Biochemist: A tryptophan on a strand marks this site, with a helix rich in aromatics and an acidic loop nearby. The target is a putative L-2,4-diaminobutyric acid acetyltransferase from Pseudoflavonifractor capillosus, possibly one domain of it.

Target: MENFQEYTLRNIQEQDCTLLKKMARDCGTLDVHTAYTYWVVSRFFADTSFVLCRGSEPVGYIMAIEVPEGVFIWQIGILKEYRGKGISALLISPVFEAARRRGANILLSIDEENAASNAAFRAFCQRQGLKMETCGDVKLRDAYDPTFSECEKLYCIHIE

Starting 64-residue minibinder: EEFPFPDLSAEEYRETMRNLSKAFPSFLKEKAEDFLSKDFKTEEEAKDAFLEAFEAFLEAIKEN

Structural biologist: That tryptophan is the target's W74, which meets the binder's first helix. Every structure and binding outcome here is computed, not measured.

Biochemist: What does F5→Y/N19→I/A23→V/F54→R do to the binder?

Structural biologist: It is predicted to bind more weakly than the start, with no reliable pose. Isoleucine cannot make N19's hydrogen bonds to the target's H33 and T37, and arginine puts charge where F54 meets the target's nonpolar V40 and F44. Either could hurt, but the substitutions can't be separated.

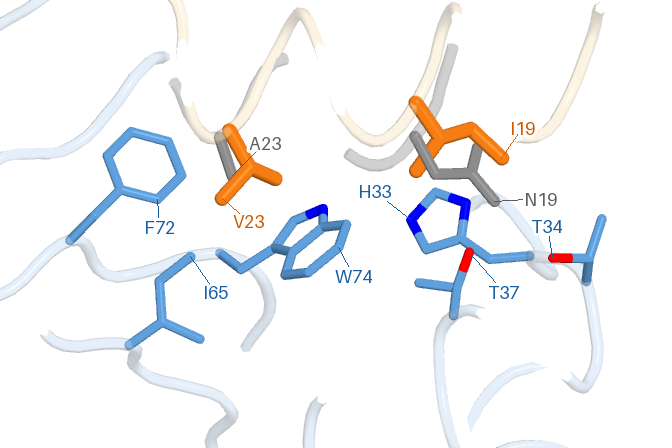
N19→I and A23→V near the target's H33, T37, F72 and W74, with old side chains gray, new ones orange and target residues blue. Only one of the repeated predictions is pictured each time, with dashes for its possible hydrogen bonds; the discussion ignores those that don't recur across predictions.

Biochemist: And L8→F?

Structural biologist: Predicted binding is about the same. Both side chains reach from a loop to the target's Y36, so the ring seems to add little. The start remains the running best.

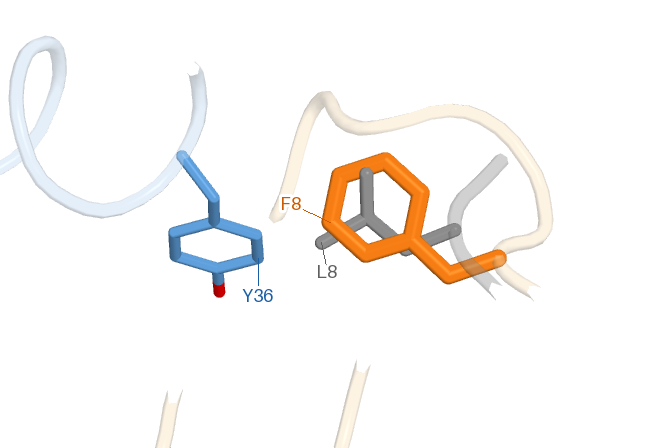
L8→F beside the target's Y36.

Biochemist: How about E1→M/N19→E/D39→E?

Structural biologist: This is expected to enhance affinity, and it becomes the running best. E1 has no stable contact, whereas M1 lies against the target's W39 and F44. E19 keeps the hydrogen bonds to the target's H33 and T37 and adds T34, including its backbone, plausibly because a longer carboxylate side chain suits these donors. Position 39 still touches the target's Y144. The credit can't be divided.

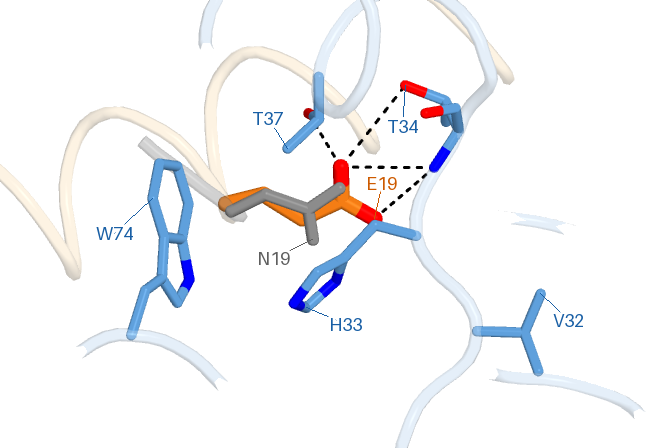
N19→E among the target's H33, T34 and T37.

Biochemist: What comes of S21→P/L36→W/S37→G?

Structural biologist: The variant is predicted to bind far more weakly than the running best, and its placement is uncertain. L36 rests on the target's L140 and D142, where tryptophan may be too bulky. Proline at 21 and glycine at 37 could also destabilize the binder's first and second helices.

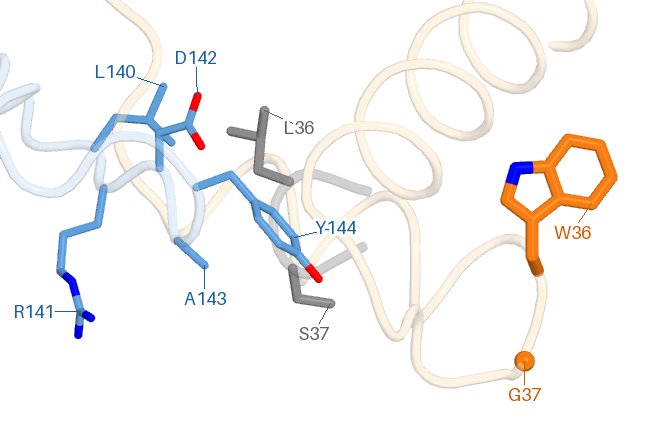
L36→W and S37→G, overlaid on the earlier pose, near the target's L140, D142 and Y144.

Biochemist: And F3→R/E15→D/L36→I/E39→F?

Structural biologist: These are predicted to impair binding, leaving no trustworthy pose. Arginine replaces a loop ring that sits against the target's A35, Y36 and W39, perhaps a poor trade on so nonpolar a surface. The other substitutions alter residues touching the target's T34, L140 and Y144, so the cause stays open.

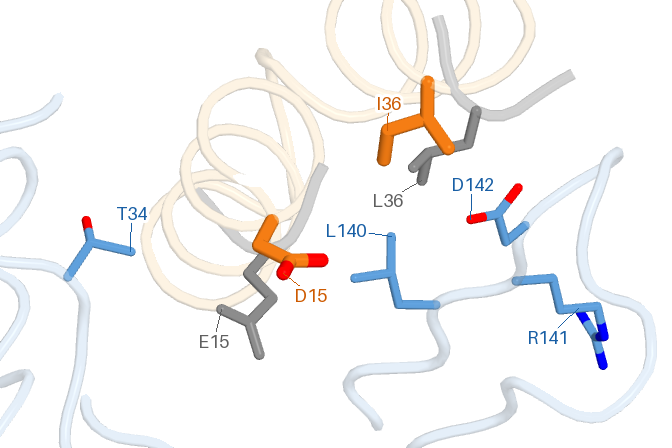
L36→I and E15→D with the target's T34, L140 and D142.

Biochemist: What about E2→M alone?

Structural biologist: It is expected to reduce affinity, again without a dependable pose. E2 only grazes the target's W39, so the contacts don't explain the loss.

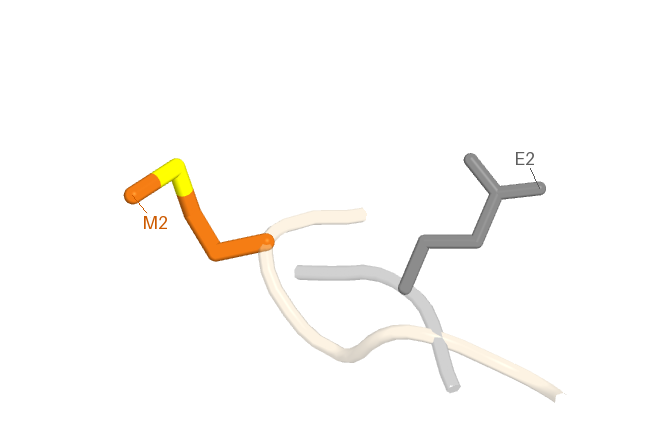
E2→M overlaid on the earlier pose, with no target residue close enough to draw.

Biochemist: And E15→Q?

Structural biologist: That variant is predicted to bind much more tightly and is the new running best. Both side chains touch the target's T34 from the first helix, and the binder's E19 gains contact with the target's T37. So small a structural change hardly explains the gain. Removing a negative charge one turn from E19, facing an acidic target, may be what helps.

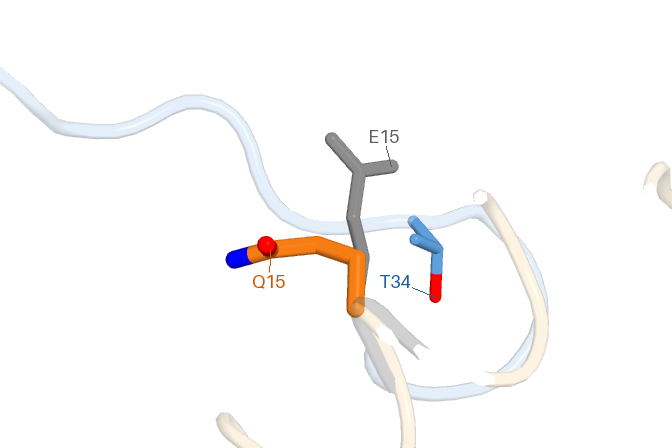
E15→Q next to the target's T34.

Biochemist: How does A23→V/E33→Q/I61→V fare?

Structural biologist: It is predicted to improve binding, so all three carry forward. A23 touches the target's F72 and W74, and valine also reaches I65, apparently filling this hydrophobic patch better. Q33 hydrogen-bonds to the backbone of the target's R141, where E33 has no lasting partner. V61 adds the target's V67 to its contact with F45. The binder's K22 also gains the target's F72 and S109, while losing V138 and a salt bridge to E150. Valine 23 appears in the earlier, weaker F54→R variant too, so it guarantees nothing.

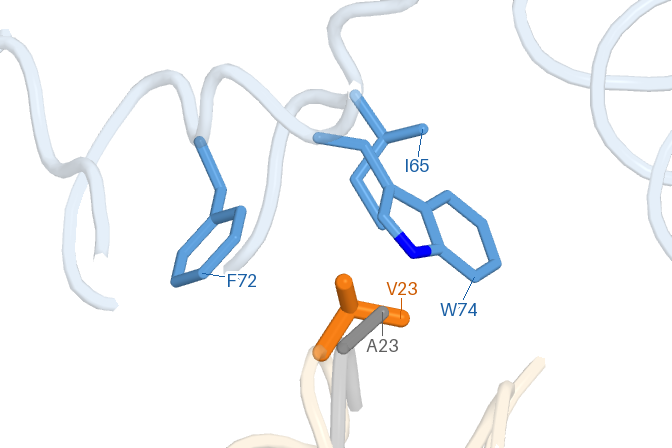
A23→V with the target's I65, F72 and W74.

Biochemist: What happens with R18→Q/V23→A/F57→K?

Structural biologist: Binding is predicted to be severely impaired. Q18 trades a salt bridge with the target's D142 for neutral hydrogen bonds to D142 and D145. A23 no longer reaches the target's I65, and K57 gives up the ring's hold on the target's F45 and I65. Both charge pairing and nonpolar burial seem to suffer.

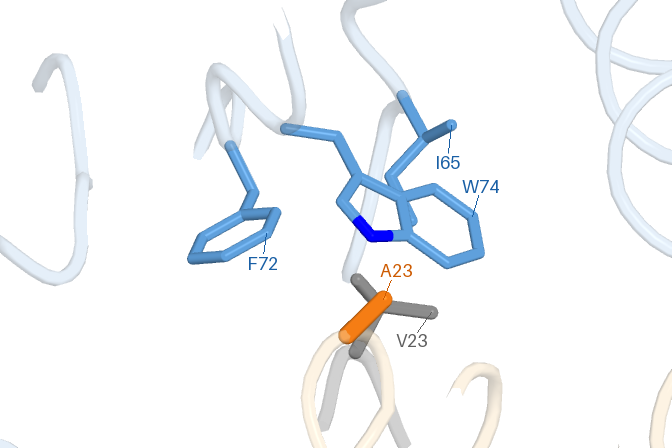
V23→A facing the target's I65, F72 and W74.

Biochemist: And F3→L/V23→S/E39→M?

Structural biologist: Expected affinity drops sharply. S23 hydrogen-bonds to the target's W74 but loses I65, and a hydroxyl may be a poor replacement for valine's methyls there. M39 still touches the target's Y144 but loses a backbone hydrogen bond to it. L3 keeps the target's Y36 and adds W39.

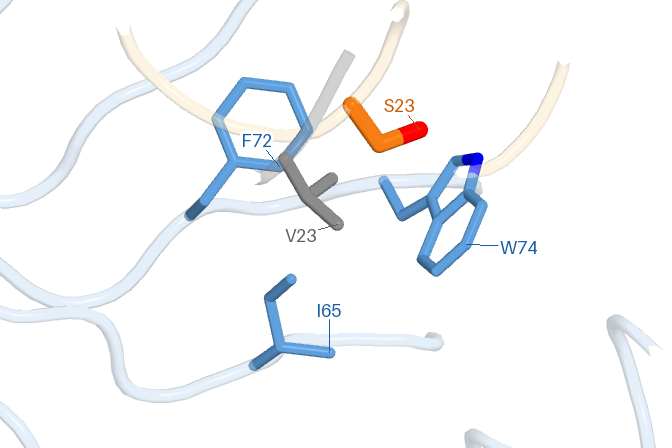
V23→S alongside the target's I65, F72 and W74.

Biochemist: What of R14→L/E39→D/A60→I?

Structural biologist: The prediction is for much weaker binding, with no convincing pose. Leucine cannot make R14's salt bridge to the target's D142, a plausible cost. Shortening E39 beside the target's Y144, or enlarging A60 near its P68, could contribute too.

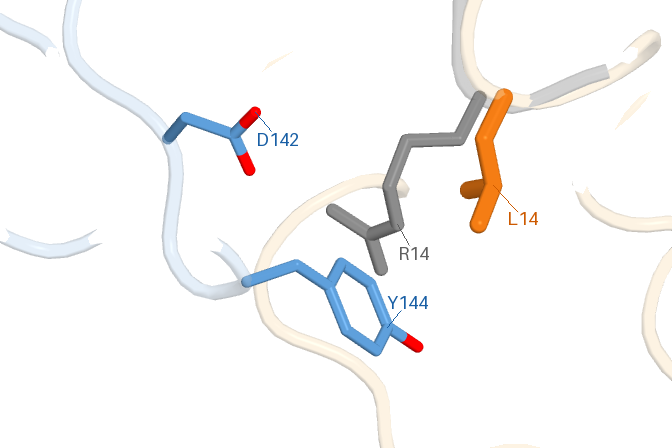
R14→L by the target's D142 and Y144.

Biochemist: And S21→A/F27→E/S37→D/E43→L?

Structural biologist: This variant is predicted to bind more tightly and takes over as the running best. S37 only brushes the target, while D37 forms a salt bridge with its R141. A21, a good helix former, sits more closely against the target's L140 than serine does. Position 43 makes no steady contact either way. E27 lands near the target's like-charged E69, so it may be a passenger or even a cost.

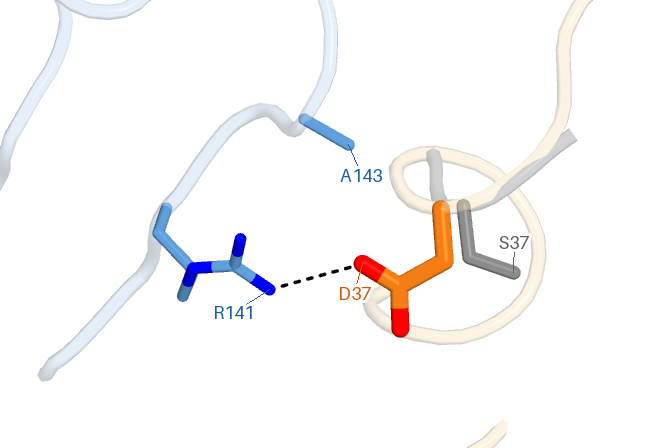
S37→D near the target's R141 and A143.

Biochemist: How about E12→K/E19→L/N64→S?

Structural biologist: They are expected to reduce affinity greatly, and the pose is unresolved. E12 and N64 make only glancing contacts, whereas E19 hydrogen-bonds to the target's H33, T34 and T37. Leucine can't do that, making it the likeliest cause, in keeping with the earlier isoleucine variant.

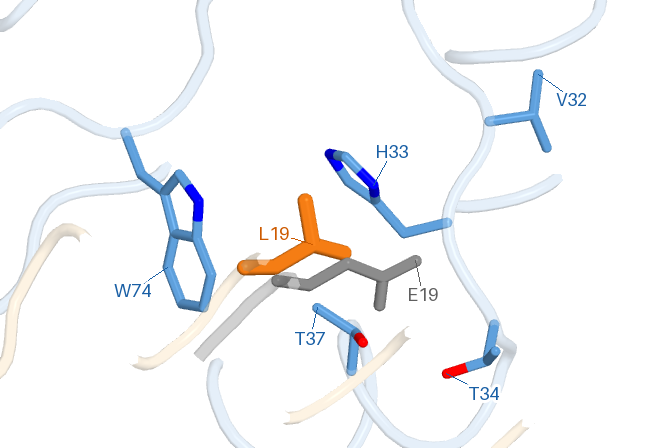
E19→L amid the target's H33, T34 and T37.

Biochemist: What does R14→Y/T16→K/N64→Y give?

Structural biologist: Far weaker predicted binding. Y14 keeps contact with the target's Y144 but loses the D142 salt bridge. K16 stays against the target's Y36 but loses threonine's hydrogen bond to T34. Position 64 remains peripheral, which points toward those lost polar links.

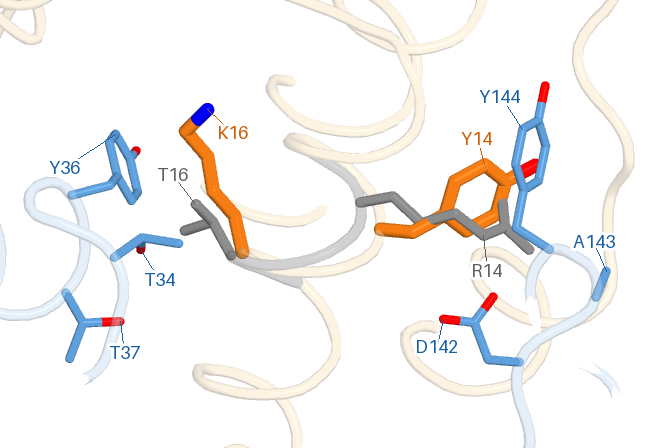
R14→Y and T16→K with the target's T34, Y36, D142 and Y144.

Biochemist: And V23→A/Q33→L/D37→N?

Structural biologist: Together they are predicted to impair binding greatly. L33 loses the hydrogen bond to the target's R141 backbone, and neutral N37 loses the salt bridge to its side chain. A23 retains valine's partners this time, so releasing R141 may matter more, though the binder's K22 also loses its bond to the target's S109.

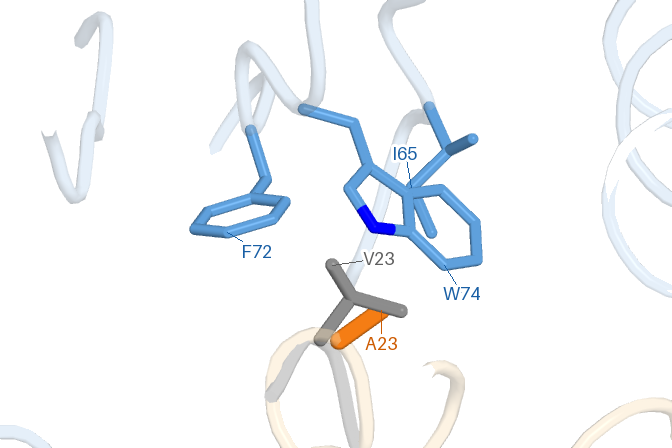
V23→A against the target's I65, F72 and W74.

Biochemist: What about E19→N/Q33→E/L36→F/E39→D?

Structural biologist: It is predicted to bind much more weakly. N19 keeps hydrogen bonds to the target's H33, T37 and T34 backbone, but not to the T34 side chain. E33 loses the link to the target's R141. F36 and D39 keep their predecessors' partners, so the lost hydrogen bonds are the more visible explanation.

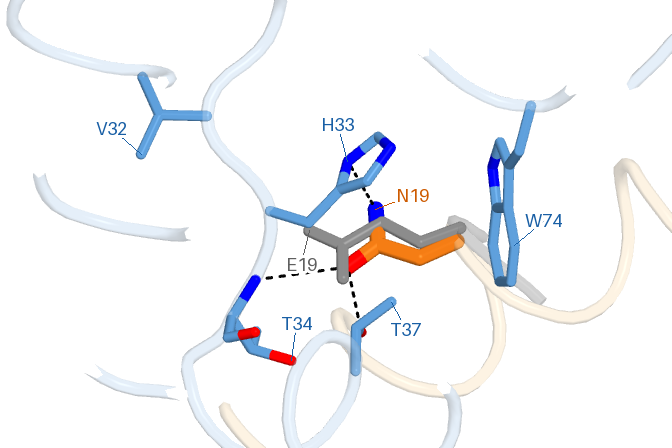
E19→N beside the target's H33, T34 and T37.

Biochemist: Which design is best overall?

Structural biologist: The one carrying E1→M/E15→Q/N19→E/S21→A/A23→V/F27→E/E33→Q/S37→D/D39→E/E43→L/I61→V. It is predicted to bind far more tightly than the start, with a confidently modelled interface.

Its sequence: MEFPFPDLSAEEYRQTMRELAKVFPSELKEKAQDFLDKEFKTLEEAKDAFLEAFEAFLEAVKEN

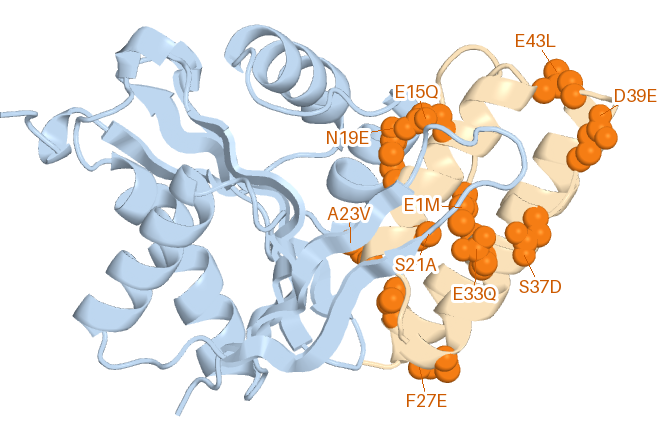
The whole final complex, with the target pale blue, the binder pale orange and side chains that differ from the start as orange spheres.

Biochemist: So what does this target want from a binder?

Structural biologist: The predictions favor a polar first helix flanked by hydrophobic contacts. On that helix they favor neutral glutamine at 15, the only gain traced to a single substitution, with threonine at 16 and glutamate at 19 bonding to the target's H33 to T37 stretch. Arginines at 14 and 18 pair with the target's D142, and lysine at 22 with its E150 and E152. On the second helix, glutamine at 33 and aspartate at 37 hold the target's R141.

Among nonpolar residues, they favor valine at 23 against the target's I65, F72 and W74. The binder's M1, F3, F54, F57 and V61 cover the target's aromatic helix and nearby strand. They disfavor charge on those patches, aliphatic residues at 19, smaller residues at 23, and giving up the links to the target's D142 or R141. Most of these preferences are inferred from combined substitutions, so each remains tentative.